# Designing a minibinder for a mycobacterial monooxygenase

How does a small helical protein grip a surface made largely of loops? This site on antibiotic biosynthesis monooxygenase from Mycobacterium mixes prolines and leucines with charged side chains. A binder must cover the greasy patches while leaving charges and backbone polar groups either partnered or in water.

Target sequence: MPVTVILELKIKPDSVSAARDVMGRALQDTRAFDGNLRTDVLVDDADDGHWLIYEIWESVEHDEAYRKFRAGEGRLTELPPLLAAPPVKTRYTTTDI

Starting binder, 74 residues: MSEREIAQEIHEGYKRELGDPEFYKKAVDAVALLRKGEKEKAEKILSTLSPEELELVKKNYDLIIQMIELMALV

Predicted complex (target, then binder):
């Protein structure tokens, strides 16, 4: 069953341009990864350094395979120096309410 | 230590001692391999570092681990 992942990023004000470059390249891999159904970057209207990365995956297993890639060879080495806080990742299932 | 203090330490440590792009990538990769128990692969990378660079990896080991942990959240 498909799952939704929301990744919250808080980027240092002086690093927003660099973060756009890093994440723009990274999300090409994300969108091409087996089981990625959708990846959108949502930017807070009040803070251009506050992003939500909205992802839909075919299953929990596809999401977990992608995270394993990012924990290993797909590591985003350039990202940590640009962040104002640690990323927050939350996974959701869709309900019929 | 608050999440903002961790991020600030990462940024400041990177700018002061880890900010050479080639060295930074080697340092992160070597430490990540050591954490996985892939000692031989890590030593291949570490053997390419100068004594000064090796000292910086040792000095910043905990900070590099924090960086790796943040990368794994993405």
């Amino acid at each position: 069953m498909p799952v939704t992942v929301i990744l919250e990023l808080k980027i240092k004000p002086d690093s927003v341009s660099a973060a756009r470059d890093v994440m723009g390249r990274a999300l090409q891999d994300t969108r091409a990864f087996d089981g990625n159904l959708r990846t959108d970057v949502l930017v807070d209207d009040a803070d251009d350094g506050h992003w939500l990365i909205y992802e839909i995956w075919e299953s929990v297993e596809h999401d977990e395979a992608y995270r394993k890639f990012r924990a290993g060879e797909g590591r985003l080495t350039e990202l940590p120096p640009l962040l104002a806080a640690p990323p927050v990742k939350t996974r959701y299932t869709t309900t019929d309410i | 230590m608050s999440e903002r203090e961790i991020a600030q330490e990462i940024h400041e440590g990177y700018k002061r001692e880890l900010g050479d792009p080639e060295f930074y990538k080697k340092a992160v990769d070597a430490v990540a391999l050591l954490r996985k128990g892939e000692k031989e692969k890590a030593e291949k990378i570490l053997s390419t570092l100068s004594p000064e660079e090796l000292e910086l990896v040792k000095k910043n080991y905990d900070l590099i681990i924090q960086m790796i942990e943040l990368m794994a959240l993405v």

All structures and binding effects here are model predictions, and experiments might show something different.

Initially, the binder's first helix lies along the target's Pro80 to Pro86, and its second meets the target's Arg75 and Thr77. The fourth helix leads to the binder's terminal Val74, which nestles among the target's Leu7, Met23, Leu76, Leu79 and Pro87. Each round mutates the incumbent, the best binder so far, and mutated positions always belong to the binder.

## The arginine and its neighbours

Round 1. What follows from aspartate 29 to tyrosine, methionine 67 to tyrosine and leucine 70 to methionine?

Prediction: The variant is inferior by the score. In the incumbent, Asp29 forms a salt bridge with the target's Arg75, while Met67 covers the target's Pro80 and Leu70 its Pro86 and Pro87. The variant has no reliable placement, so lost charge and altered packing both remain suspects.

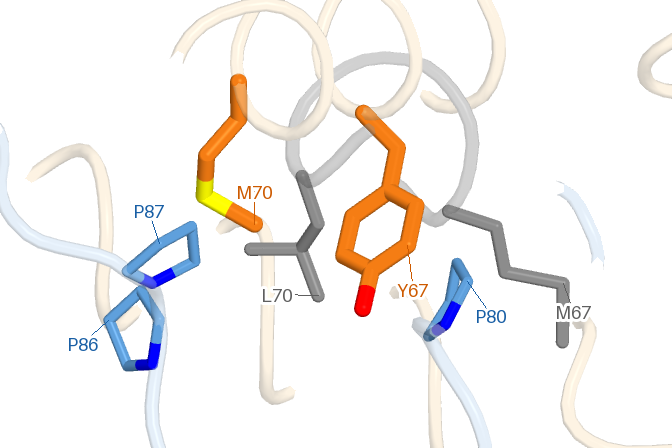
Leucine 70 to methionine and methionine 67 to tyrosine near the target's Pro80, Pro86 and Pro87, with old side chains gray, new ones orange and target residues blue. In every panel, a dashed line is a polar contact in that particular model; only those that persist from model to model count as bonds in the text.

Round 2. How about arginine 4 to histidine, aspartate 29 to glutamate and lysine 36 to aspartate?

Prediction: Predicted binding is essentially unchanged, and the incumbent stays. Glu29 keeps the salt bridge to the target's Arg75, although the binder's Arg35 now brings a like charge close. Position 4 still grazes the target's Ala84, and position 36 still lacks a steady partner.

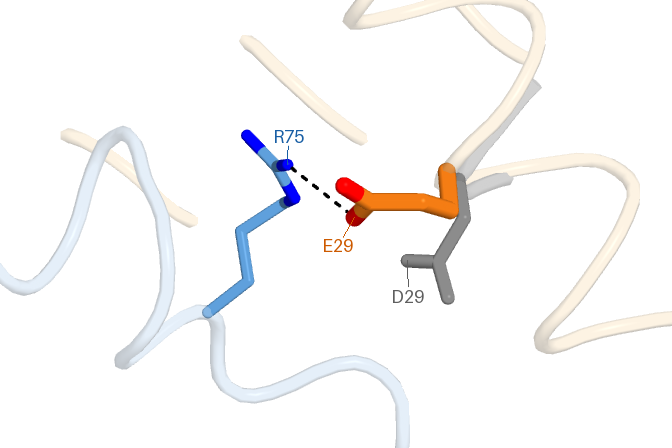
Aspartate 29 to glutamate beside the target's Arg75.

Round 3. What comes of tyrosine 14 to arginine, valine 28 to lysine and aspartate 29 to proline?

Prediction: Predicted binding is reduced, with no dependable arrangement of the complex. Charges replace side chains that rest on the target's Pro81 and Thr77. Proline also cannot pair with the target's Arg75 and may distort the second helix.

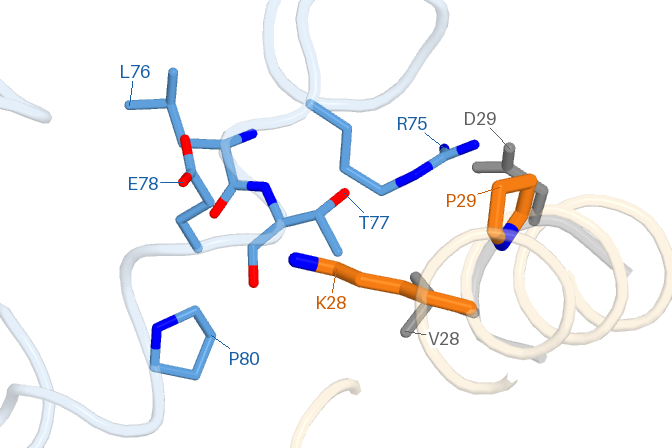
Valine 28 to lysine and aspartate 29 to proline, overlaid on the earlier pose near the target's Arg75 and Thr77.

## The proline-rich stretch and the terminal pocket

Round 4. What is the effect of alanine 7 to valine and lysine 25 to arginine?

Prediction: The pair is predicted to boost binding and is carried forward. Ala7 touches only the target's Ala84, whereas Val7 also reaches Ala85 and Pro86. Arg25 brushes the target's Glu78 as well as Thr77, and the binder's His11 gains a hydrogen bond to the target's Lys12. Broader nonpolar contact may help, but neither mutation is tested alone.

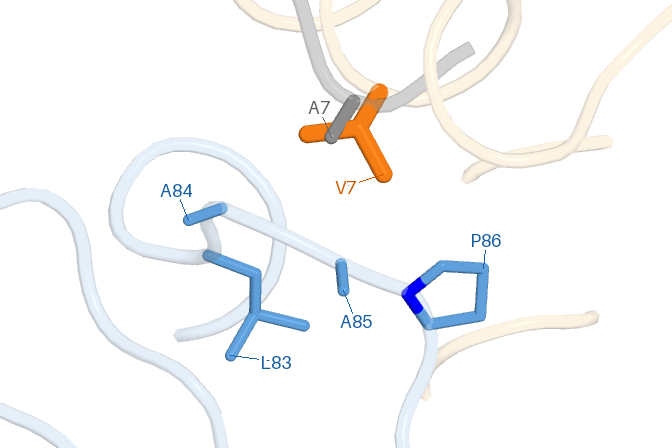
Alanine 7 to valine alongside the target's Ala84, Ala85 and Pro86.

Round 5. What happens with valine 7 to isoleucine, methionine 67 to tryptophan and valine 74 to tyrosine?

Prediction: The variant is far inferior by the score, and its position is uncertain. All three side chains grow where the incumbent already touches the target. Val74 sits among the target's Leu7, Leu76, Leu79 and Pro87, a pocket that may be too tight for tyrosine.

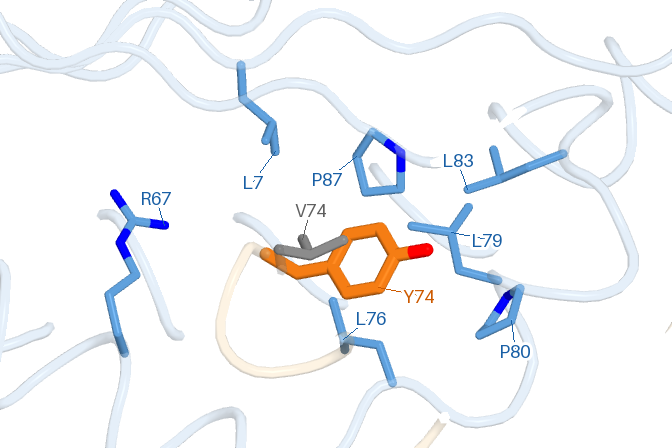
Valine 74 to tyrosine among the target's Leu7, Leu76, Leu79 and Pro87.

## The first and second helices

Round 6. How does the binder fare with aspartate 29 to leucine and methionine 67 to glutamine?

Prediction: Predicted binding is greatly reduced, and no convincing complex emerges. Leucine removes the acid facing the target's Arg75, while glutamine puts a polar amide where methionine covers the target's Pro80. Either mismatch could matter.

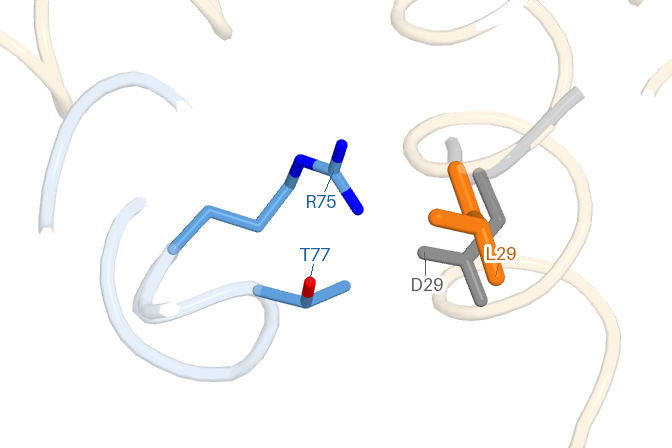
Aspartate 29 to leucine, overlaid on the earlier pose near the target's Arg75 and Thr77.

Round 7. What about glycine 19 to lysine, arginine 25 to proline and aspartate 29 to glutamate?

Prediction: The set is predicted to diminish binding sharply, leaving the docking unresolved. Gly19 has no steady partner, Arg25 only skims the target's Thr77 and Glu78, and glutamate preserves the salt bridge in round 2. Backbone strain, from a helical proline or the loss of a loop glycine, is therefore a plausible cause.

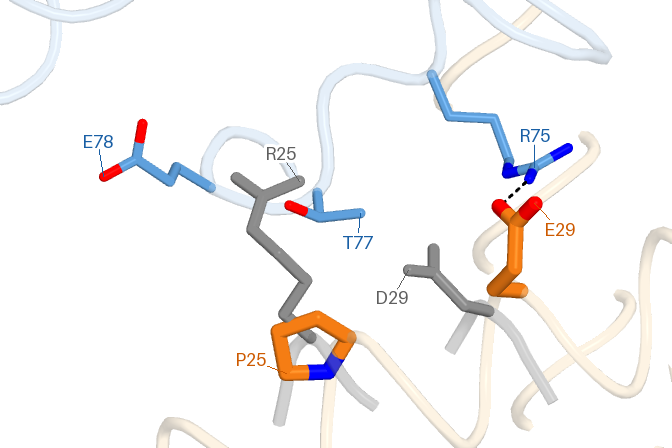
Aspartate 29 to glutamate and arginine 25 to proline near the target's Arg75, Thr77 and Glu78.

Round 8. Where do arginine 4 to methionine, aspartate 29 to proline and alanine 32 to glycine lead?

Prediction: The variant is much inferior by the score and finds no settled position. Arg4 and Ala32 only graze the target, but Asp29 supplies the salt bridge to the target's Arg75. Proline removes that charge, and both proline and glycine tend to destabilize helices.

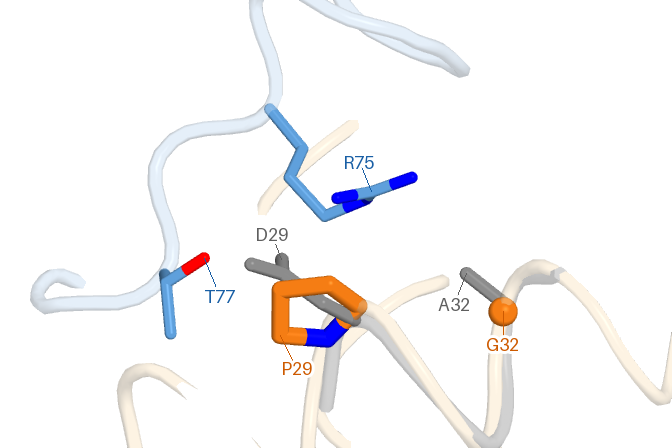
Aspartate 29 to proline and alanine 32 to glycine, overlaid on the earlier pose near the target's Arg75 and Thr77.

Round 9. What results from tyrosine 14 to tryptophan and arginine 25 to lysine?

Prediction: Predicted binding is strongly reduced, with no trustworthy placement. Lysine simply restores the starting residue near the target's Thr77. Suspicion falls more on tryptophan, whose larger rings may not fit where Tyr14 meets the target's Pro81.

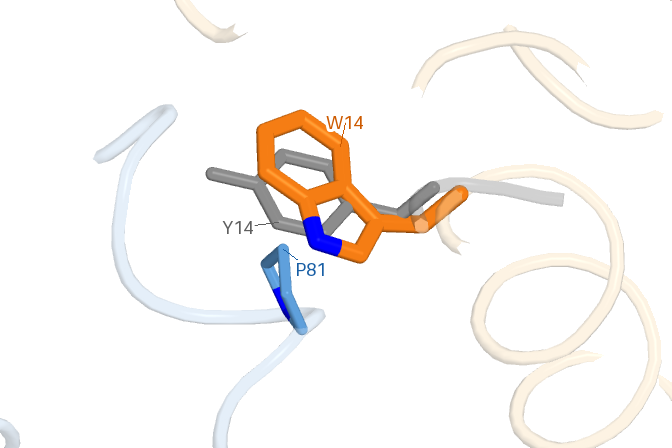
Tyrosine 14 to tryptophan beside the target's Pro81.

## The fourth helix and its surroundings

Round 10. What do aspartate 29 to glutamate, leucine 70 to phenylalanine and leucine 73 to glutamine do?

Prediction: They are predicted to diminish binding greatly, and the fit cannot be resolved. The acid facing the target's Arg75 is retained, but the leucines lying on the target's Pro86 and Pro87 are both replaced. Crowding by phenylalanine is one possible explanation.

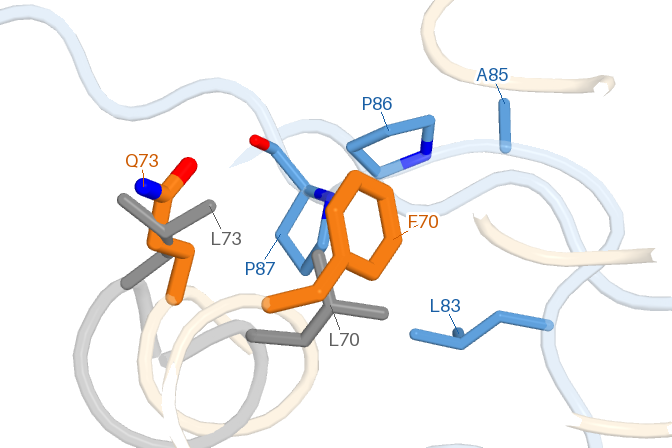
Leucine 70 to phenylalanine and leucine 73 to glutamine, overlaid on the earlier pose near the target's Pro86 and Pro87.

Round 11. How do isoleucine 10 to methionine and alanine 72 to glycine compare?

Prediction: The pair is inferior by the score, and its pose is doubtful. Ile10 rests on the target's Pro80, and Ala72 on the target's Ala71. Glycine removes a contacting methyl group and may loosen the helix end, though the more flexible methionine could also contribute.

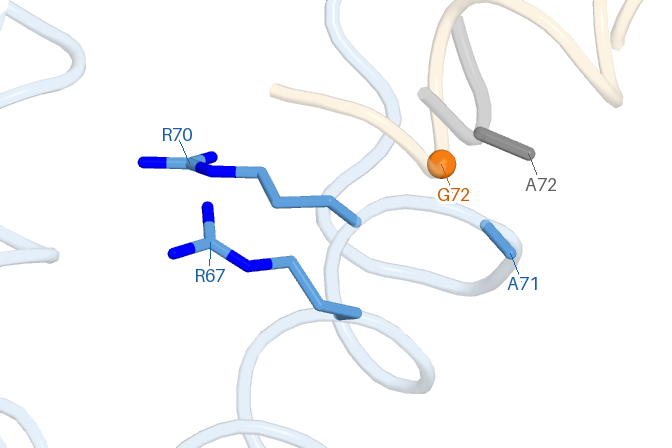
Alanine 72 to glycine near the target's Arg67, Arg70 and Ala71.

Round 12. What follows from histidine 11 to tyrosine, arginine 25 to lysine and leucine 73 to tryptophan?

Prediction: Predicted binding is greatly improved, and all three mutations enter the incumbent. Tyr11 gives up histidine's hydrogen bond to the target's Lys12 for one to the Pro80 backbone, and lies against Ala85 and Pro86. Trp73 extends from the target's Pro87 to Val88 and Lys89, while its backbone hydrogen-bonds to the target's Arg67. Lys25 settles on the target's Thr77.

Elsewhere, the binder's Tyr14 and Tyr24 reach the target's Pro80, and the binder's Pro21 meets the target's Pro81, while Glu3 and Val7 of the binder lose contacts. Aromatic rings pack well against proline, which may explain part of this shared gain.

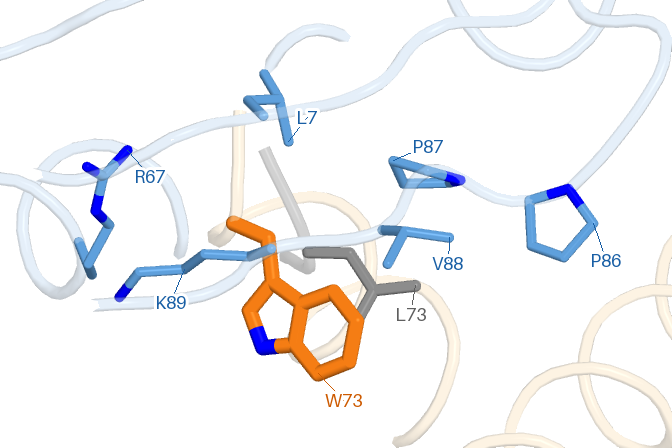
Leucine 73 to tryptophan near the target's Arg67, Pro87, Val88 and Lys89.

Round 13. What comes of valine 7 to alanine, glutamate 52 to lysine and tryptophan 73 to glutamine?

Prediction: The variant is superior by the score and becomes the incumbent. Ala7 still touches the target's Pro86, which the binder's Leu70 now also contacts. Gln73 gives up packing on the target's Pro87 and Val88 but keeps Lys89 and the backbone bond to Arg67. Lys52 has no steady partner. These contacts do not readily explain the gain, but they suggest that position 73 needs no large ring.

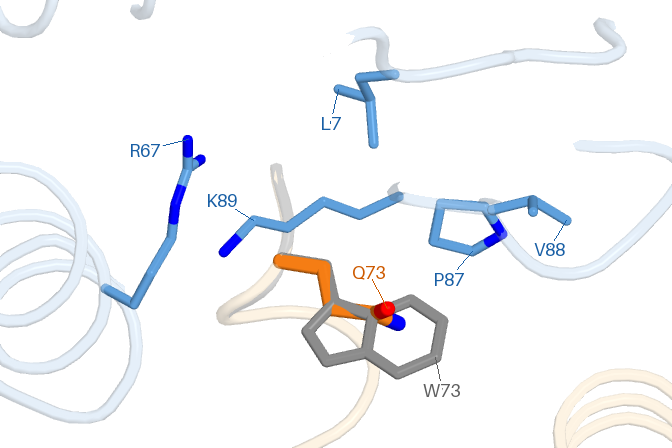
Tryptophan 73 to glutamine near the target's Arg67, Pro87, Val88 and Lys89.

## Around the target's Pro80 and Pro81

Round 14. What happens with tyrosine 14 to proline, tyrosine 24 to aspartate and glutamate 69 to lysine?

Prediction: Predicted binding is severely reduced, with no reliable pose. Both tyrosines cover the target's Pro80, and Tyr24 also meets the target's Thr77, so their loss probably uncovers that patch. Glu69 only brushes the target's Ala71.

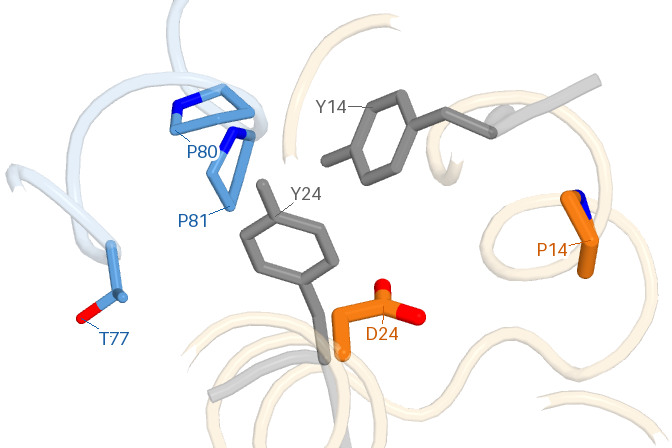
Tyrosine 24 to aspartate and tyrosine 14 to proline, overlaid on the earlier pose near the target's Thr77, Pro80 and Pro81.

Round 15. How about arginine 4 to asparagine, tyrosine 14 to histidine and alanine 32 to leucine?

Prediction: The set is predicted to diminish binding. Asn4 only grazes the target's Val88, against which arginine packs. His14 and Leu32 keep their contacts with the target's Pro80 and Arg75, respectively. The binder's Gln8 and Gln73 even gain contacts, so the cause is unclear, although smaller side chains at 4 and 14 may bury less surface.

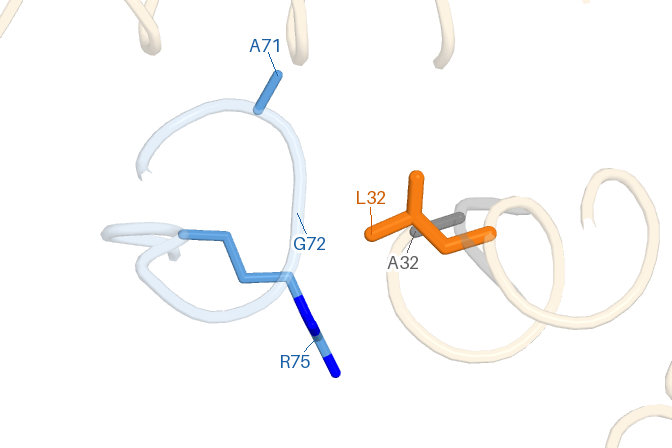
Alanine 32 to leucine near the target's Ala71, Gly72 and Arg75.

Round 16. What is the effect of tyrosine 14 to leucine, methionine 71 to isoleucine and alanine 72 to tyrosine?

Prediction: The variant is far inferior by the score and cannot be placed with confidence. Met71 reaches the target's Leu79, Pro80 and Pro87, a span that branched isoleucine may not match. Tyr72 may crowd the target's Arg70 and Ala71, and Leu14 offers Pro80 no ring.

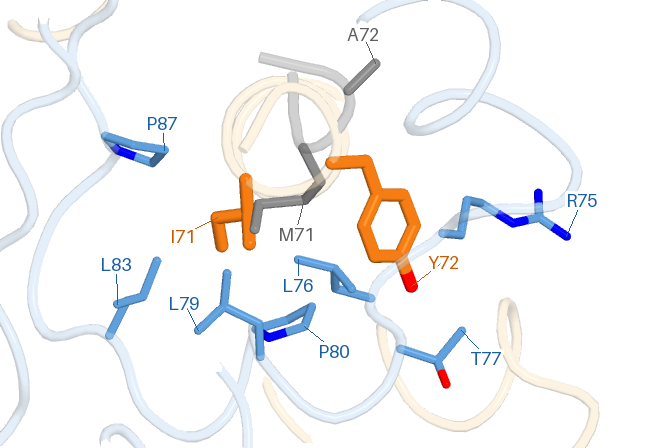
Methionine 71 to isoleucine and alanine 72 to tyrosine near the target's Leu79, Pro80 and Pro87.

Round 17. What results from tyrosine 14 to phenylalanine, lysine 36 to proline and isoleucine 68 to methionine?

Prediction: Predicted binding is greatly reduced. Phe14 keeps the target's Pro80 and adds Pro81, and the binder's Tyr11 reaches the target's Leu83. However, Pro36 loses lysine's salt bridge with the target's Glu73, Met68 leaves the target's Ala71, and the binder's Lys25 slips off the target's Thr77. These losses, perhaps with helix strain, seem to outweigh the added packing.

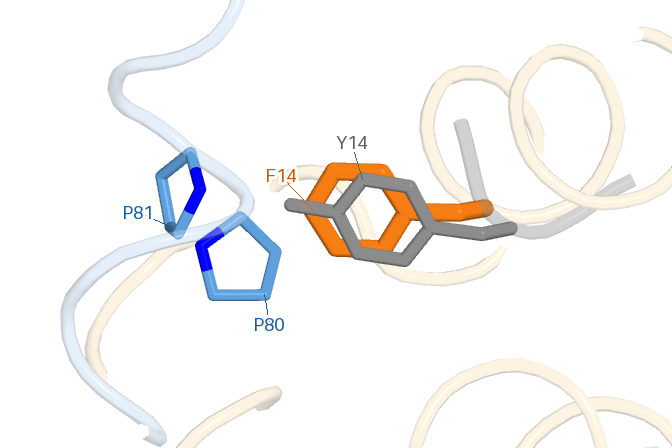
Tyrosine 14 to phenylalanine beside the target's Pro80 and Pro81.

Round 18. How does the binder fare with alanine 7 to leucine, proline 21 to leucine and lysine 25 to arginine?

Prediction: The set is predicted to diminish binding sharply. Leu7 still contacts the target's Pro86, and Arg25 keeps the target's Thr77 while adding a salt bridge to Glu78. Leu21, though, only skims the target's Thr77, Glu78 and Pro81, whereas proline packs against Pro81. Losing that fit may matter more than gaining a salt bridge.

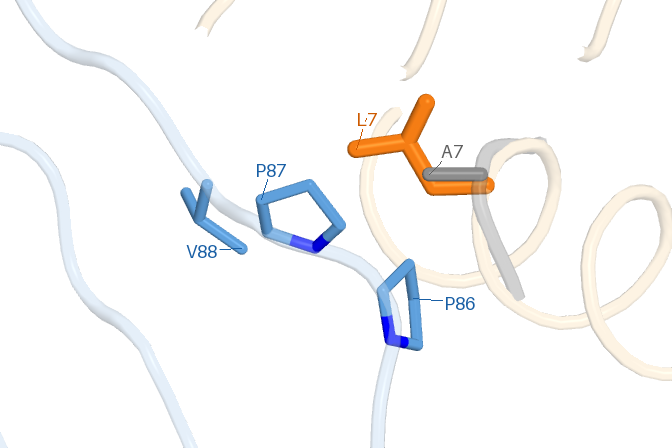
Alanine 7 to leucine near the target's Pro86, Pro87 and Val88.

## What the target wants

The best design overall comes from round 13. It is far superior to the start by the score, and its interface is predicted with confidence. Positions 7 and 25 have reverted, leaving Tyr11, Lys52 and Gln73 as the binder's net changes.

Final binder: MSEREIAQEIYEGYKRELGDPEFYKKAVDAVALLRKGEKEKAEKILSTLSPKELELVKKNYDLIIQMIELMAQV

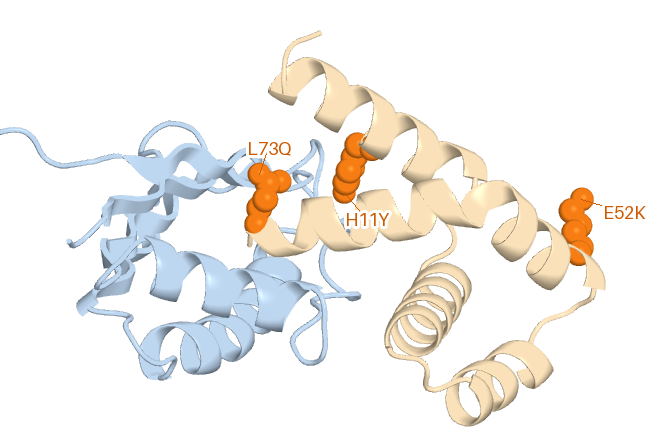
The final complex, with the target pale blue, the binder pale orange and side chains that differ from the start as orange spheres.

Because mutations come in groups, preferences at single positions are inferences. The predictions favor covering the target's Pro80 with the binder's Tyr11, Tyr14, Tyr24, Met67 and Met71, with Tyr11 also bonding to its backbone. They favor the binder's Pro21 against the target's Pro81, and modest nonpolar side chains at binder positions 7 and 70 against the target's Pro86.

At the binder's tip, they favor compact Val74 in the leucine-lined pocket, small Ala72, and backbone hydrogen bonds to the target's Tyr66 and Arg67. Binder position 73 can be polar. Along the second helix, they favor an acid at 29 facing the target's Arg75, Lys36 facing its Glu73, and Val28 against its Thr77.

The predictions argue against new prolines or glycines within the helices, bulky rings at binder positions 67, 70, 72 and 74, and charged or strongly polar replacements for the side chains covering the target's prolines.